Shaping a nanobody against a Ruminococcus DUF2185 protein

The target is a DUF2185 domain-containing protein from Ruminococcus, possibly a single domain of it. Its site combines an acidic loop, a glycine- and histidine-rich loop, and strands bearing hydrophobic side chains.

Target sequence: MKNTFPFADSPDVAVFTCCHITDEGEPVLYVSHDDDGYWQFLCGGHHSNEDARLVSLQYIYKLDNTVGETAELGDGQSAERSAVGEKWVVL

Starting nanobody: QLQLVESGGGLVQAGGSMRLSCAASRNIIEYVMGWHRQAPGKQRELVAKIERHLTDYADSVKGRFTISRDNTKNTVYLQMNSLKVEDTAVYYCAAKKLFREEVYWGQGTQVTVSS

The predicted pose of the binder on its target:
Amino acid sequence: MKNTFPFADSPDVAVFTCCHITDEGEPVLYVSHDDDGYWQFLCGGHHSNEDARLVSLQYIYKLDNTVGETAELGDGQSAERSAVGEKWVVL
Amino acid sequence: QLQLVESGGGLVQAGGSMRLSCAASRNIIEYVMGWHRQAPGKQRELVAKIERHLTDYADSVKGRFTISRDNTKNTVYLQMNSLKVEDTAVYYCAAKKLFREEVYWGQGTQVTVSS
Repeated sequence: MKNTFPFADSPDVAVFTCCHITDEGEPVLYVSHDDDGYWQFLCGGHHSNEDARLVSLQYIYKLDNTVGETAELGDGQSAERSAVGEKWVVL
Repeated sequence: QLQLVESGGGLVQAGGSMRLSCAASRNIIEYVMGWHRQAPGKQRELVAKIERHLTDYADSVKGRFTISRDNTKNTVYLQMNSLKVEDTAVYYCAAKKLFREEVYWGQGTQVTVSS
């Protein structure tokens, strides 16, 4: 059985995340599939431009497979959750 | 292009309240929304911003002003209480996507607080 990647996008596509996740170990609590086609996987706090990090979609998925539950977000849609393991609420 | 239109400004007596609205031409979910103001002879300053449900305020308005958003109406509000003459300014709505440089601005609405 081969591994299934839930996103339609290539695992190699660049996505936004924040230094709070990559450097500080914060969980992914907010996911946006922006209307310009970019994905963002962010912590639950405030962000400024200097917090931005670009990583592969695969990197995020390996970090936390539960983000795969957001794979069906269309362009311009976002979802958030209160903690890892909780239900994603589409905004 | 995202277009922003402010409304709700006018003349109010000191100690009074006023609510500003900012209507967006499309969905604002992915934007950080903010209110800025510019008094005569002063530089434009951030008053309040809202990033999803998270809010932040200038020290001069904390406890008196409340920013909120209604994503279903593509609208952001600024509730201003206990108004002071110093709050007199043109108030501007602003929108910015995270990690982008472009800022969208409304035309502004005048708030005048009389003593």

Every structure and every rise or fall in binding here comes from computation, with no measurement behind it. Numbering runs sequentially along each chain, without an antibody scheme. Each mutant is made from and compared with the incumbent, the best design so far.

What happens with R to I at position 52 and R to Y at position 100? The nanobody's R52 touches target Y30, G44 and G45, while its R100 forms salt bridges with target D34 and D36. Computed binding goes down sharply. No reliable pose emerges, and either lost arginine could be responsible.

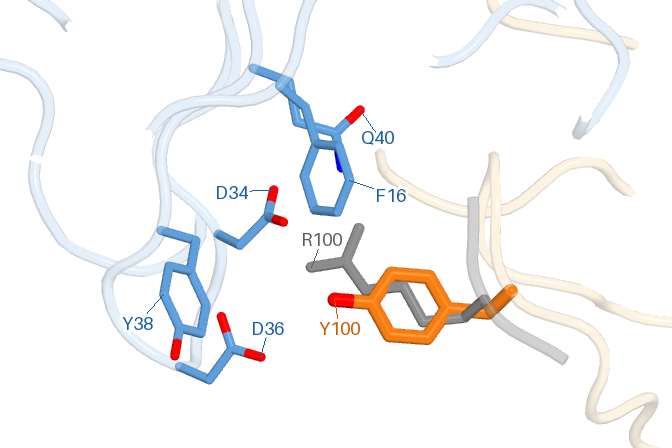
R to Y at position 100, with the old side chain gray, the new one orange, and target F16, D34, D36, Y38 and Q40 blue. These views use one predicted model apiece and draw its polar contacts as dashes; the text counts only contacts that most of the models share.

How about E to L at position 30, beside target D34 and D35, with F to K at position 99, whose ring rests against target F16, L42, H47, S48 and A52? This mutant badly underperforms in silico and cannot be placed with confidence. Burying a charge may be costly, though the two changes are not separated.

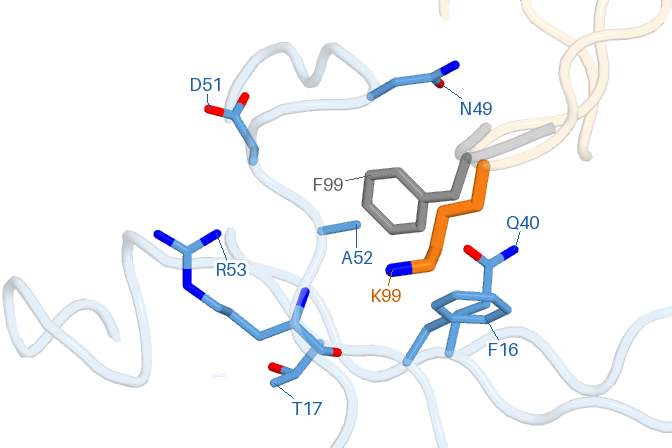
F to K at position 99, overlaid on the earlier pose near target F16, Q40, N49 and A52.

Does L to Q at position 98 matter, where leucine leans on target H47? Computed binding holds about steady. Glutamine touches the same histidine, suggesting that this contact does not require leucine. The starting design remains the incumbent.

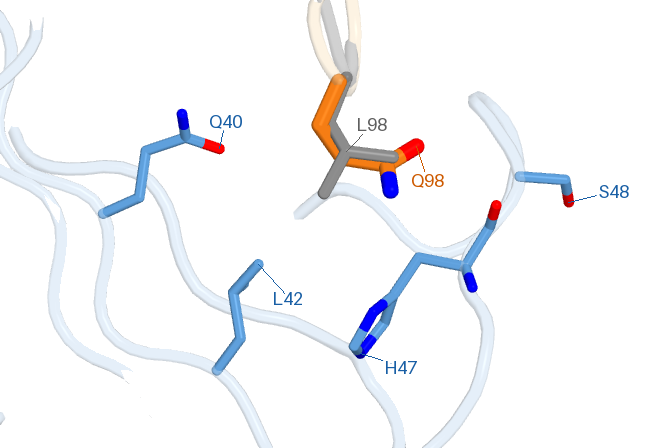
L to Q at position 98, with target Q40, L42, H47 and S48.

What of K to R at position 97, where lysine pairs with target D35 and D36? The mutant is predicted to bind more tightly and becomes the incumbent. Arginine keeps both salt bridges and adds packing against D36, perhaps because its broad, flat tip suits the acidic loop.

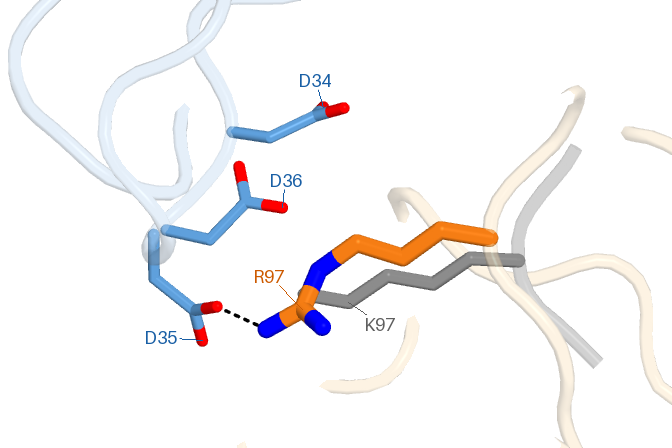
K to R at position 97, with target D34, D35 and D36.

The nanobody's E51 hydrogen-bonds to target H47 and touches H46, so what follows from E to Y at position 51? By the model, the mutant is far less likely to bind. Its placement is uncertain, but a bulky ring plausibly fits poorly where a carboxylate met the histidines.

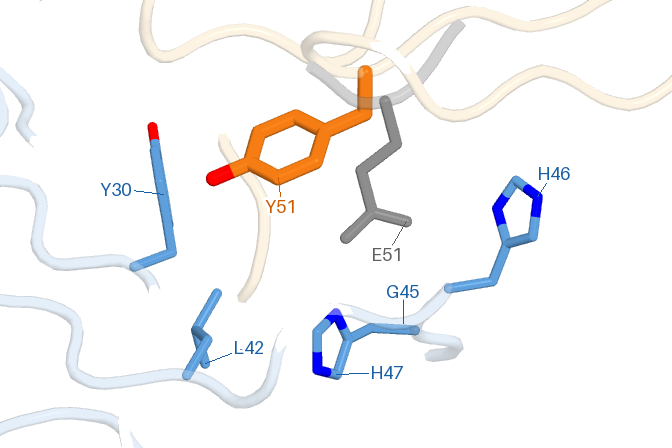
E to Y at position 51, overlaid on the earlier pose near target G45, H46 and H47.

And E to N at position 101, which has no lasting target contact in the incumbent? The prediction hardly moves, and the change is left behind. Asparagine finds no steady partner either, which may be why.

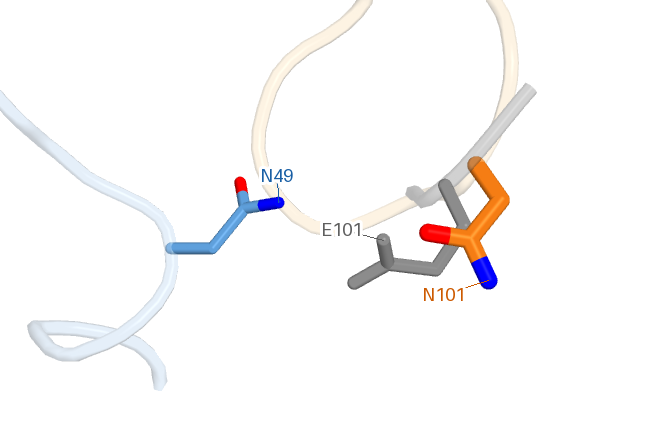
E to N at position 101, near target N49.

The nanobody's E30 sits near the like charges of target D34 and D35 and hydrogen-bonds to the D35 backbone. What does E to R at position 30 do? Computed binding goes down. The arginine forms salt bridges with both aspartates and touches target G76, but the backbone bond goes, and the nanobody's R97 trades target D36 for D34. The two arginines may be competing for one loop.

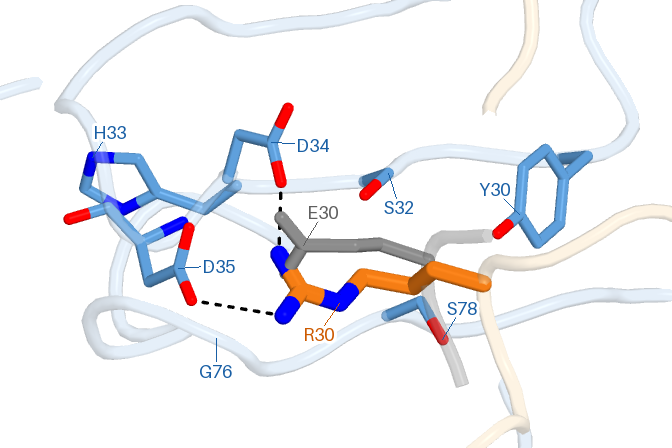
E to R at position 30, with target D34, D35 and G76.

Where do R to K at position 52 and R to S at position 100 lead? The first arginine meets target Y30 and the backbone of G44 and G45, and the second meets target F16, D34 and D36. The mutant is predicted to bind much more weakly, and its pose is unresolved. Keeping a positive charge at position 52 is not enough in this pairing.

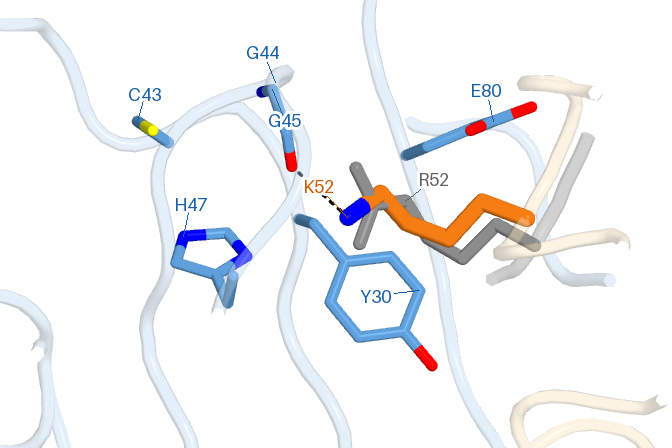
R to K at position 52, with target Y30, G44, G45 and E80.

What about R to N at position 100 alone, replacing the arginine that touches target F16 and pairs with D34 and D36? Computed binding falls steeply. Asparagine offers only a bond from its backbone to target N49. The lost salt bridges and packing are the likely cause, and could also account for both double mutants that removed this arginine.

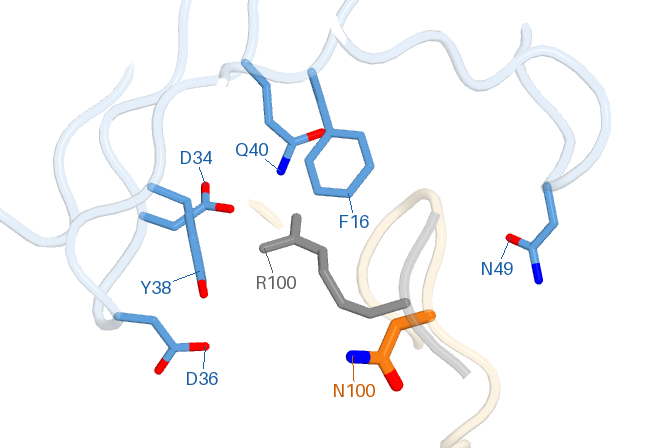
R to N at position 100, with target F16, D34, D36 and N49.

How does F to S at position 99 fare, given the ring's contacts with target F16, L42, H47, D51 and A52? It underperforms in silico by a wide margin, leaving no dependable pose. A small polar side chain probably cannot cover this largely hydrophobic patch.

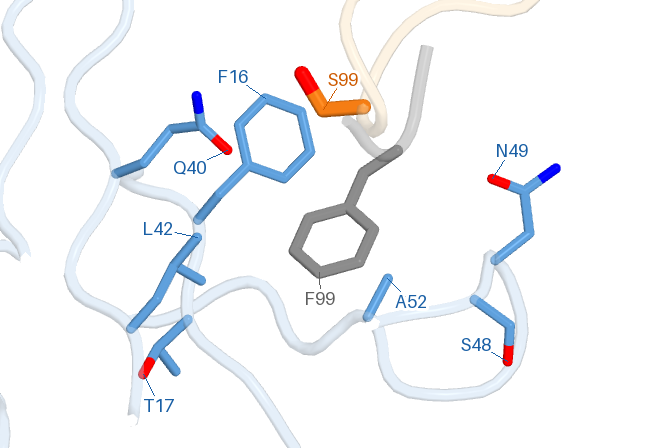
F to S at position 99, overlaid on the earlier pose near target F16, L42 and A52.

What comes of I to H at position 29, where isoleucine lies against target L91? The mutant is about as likely to bind, by the model, and the incumbent stays. Histidine touches target Q77 and makes hydrogen bonds with Y30, G76 and S78. These may merely repay the lost packing and the cost of shedding water.

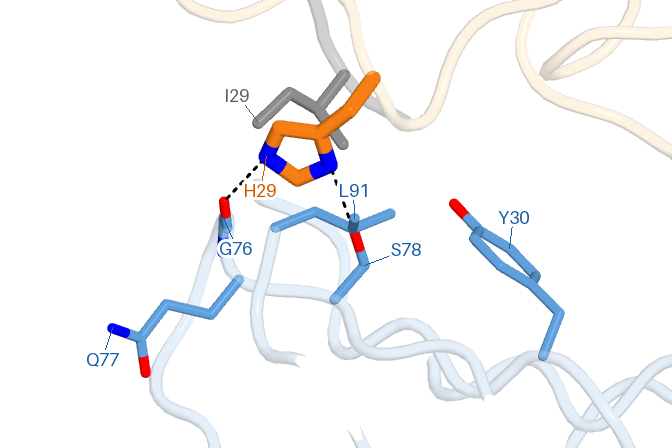
I to H at position 29, with target Y30, G76, Q77, S78 and L91.

What if I to G at position 29 comes with E to N at position 30, altering the contacts with target L91 and with D34 and D35? Computed binding is essentially level, and neither change is kept. Glycine only grazes the target, asparagine hydrogen-bonds to D34, and the nanobody's Y31 reaches target D35. Relief of charge repulsion may offset lost packing, or both effects may be small.

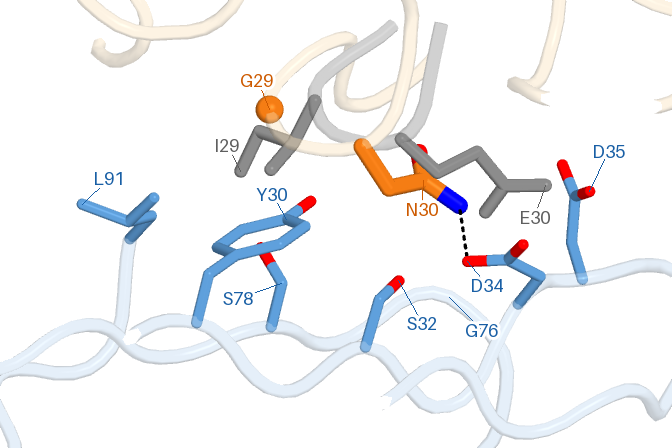
I to G at position 29 and E to N at position 30, with target D34, D35 and L91.

How does E to H at position 30 play out, replacing the glutamate beside target D34 and D35? It outperforms the incumbent in silico and takes its place. Histidine lies against both aspartates and hydrogen-bonds to the side chain and backbone of D35. The nanobody's Y31 and N27 also gain bonds, to target D35 and G76 respectively. Histidine plausibly removes the repulsion while keeping the backbone bond that arginine and asparagine gave up.

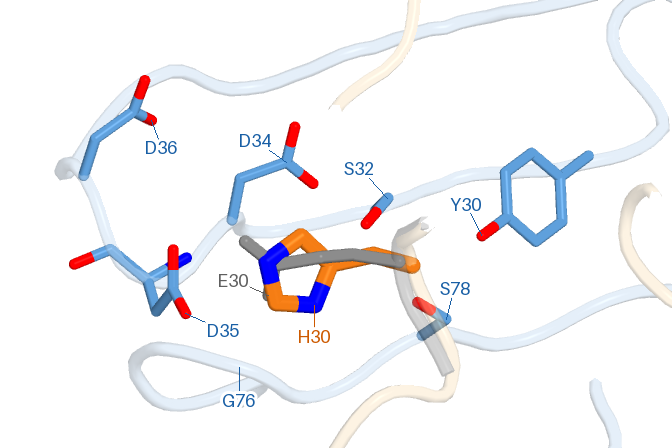
E to H at position 30, with target D34, D35, D36 and G76.

What is the effect of H to N at position 30 with R to K at position 97, two residues that between them engage target D34, D35 and D36? The mutant is predicted to bind more weakly. Asparagine hydrogen-bonds to target Y30, S32, D34 and S78, and lysine keeps the salt bridges, but packing on D35 and D36 is lost. Close fit to this loop may matter more than extra polar bonds, although the blame cannot be divided.

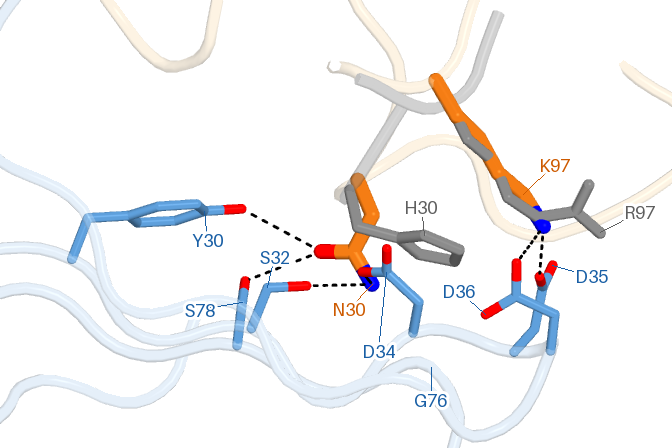
H to N at position 30 and R to K at position 97, with target S32, D34, D35 and D36.

And L to N at position 98, next to target H47, with F to V at position 99, on the patch around target F16, L42 and A52? Computed binding goes up, and both changes pass into the incumbent. Asparagine settles against target Q40 and L42, while valine keeps the hydrophobic contacts and bonds through its backbone to Q40. A smaller nonpolar residue may let the nanobody's loop seat better, but the credit belongs to the pair.

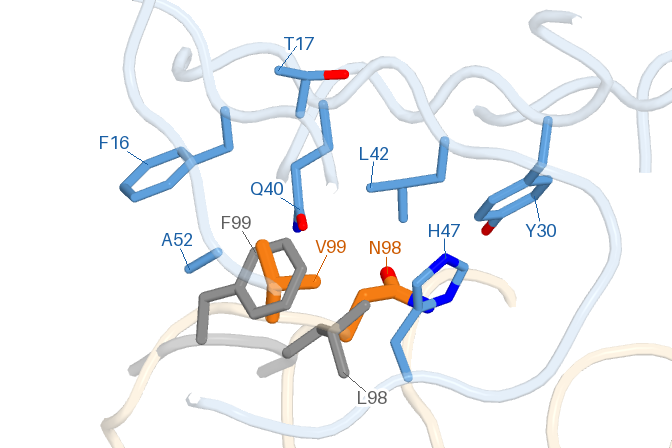
L to N at position 98 and F to V at position 99, with target F16, Q40, L42, H47 and A52.

What results from K to Q at position 49 and E to Q at position 51, where lysine touches target H46 and glutamate hydrogen-bonds to H46 and H47? The model makes this mutant less likely to bind. The nanobody's Q49 has no steady contact, and its Q51 only brushes the target. The histidine loop may prefer a carboxylate, though losing the lysine could contribute.

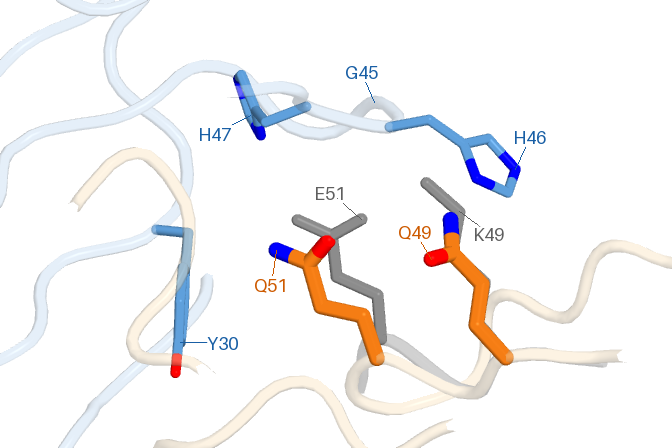
K to Q at position 49 and E to Q at position 51, with target Y30, G45, H46 and H47.

The best design overall carries E to H at position 30, K to R at position 97, L to N at position 98 and F to V at position 99. It is predicted to bind far more tightly than the start, with a confidently modelled interface.

Final nanobody: QLQLVESGGGLVQAGGSMRLSCAASRNIIHYVMGWHRQAPGKQRELVAKIERHLTDYADSVKGRFTISRDNTKNTVYLQMNSLKVEDTAVYYCAAKRNVREEVYWGQGTQVTVSS

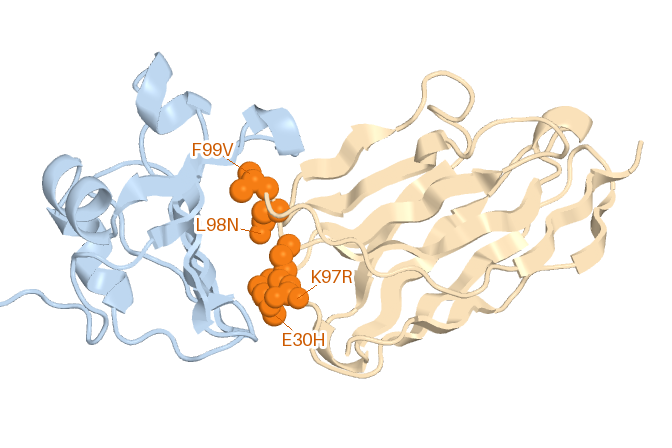
The final complex, with the target pale blue, the nanobody pale orange, and side chains that differ from the start as orange spheres.

What, then, does this target want? At its acidic loop, D34 to D36, the predictions favor arginine at nanobody positions 100 and 97 and histidine at 30. On the target's patch of F16, L42 and A52 they favor a nonpolar residue at nanobody position 99, with valine beside asparagine 98 the best combination tried. Against the target's loop from G44 to H47 they favor keeping the nanobody's glutamate 51 and perhaps arginine 52, which is never changed alone. Nanobody positions 29 and 101 appear tolerant. The predictions argue against removing arginine 100, putting a polar or charged residue at 99 or tyrosine at 51, and adding arginine at 30 simply because the surface opposite is acidic.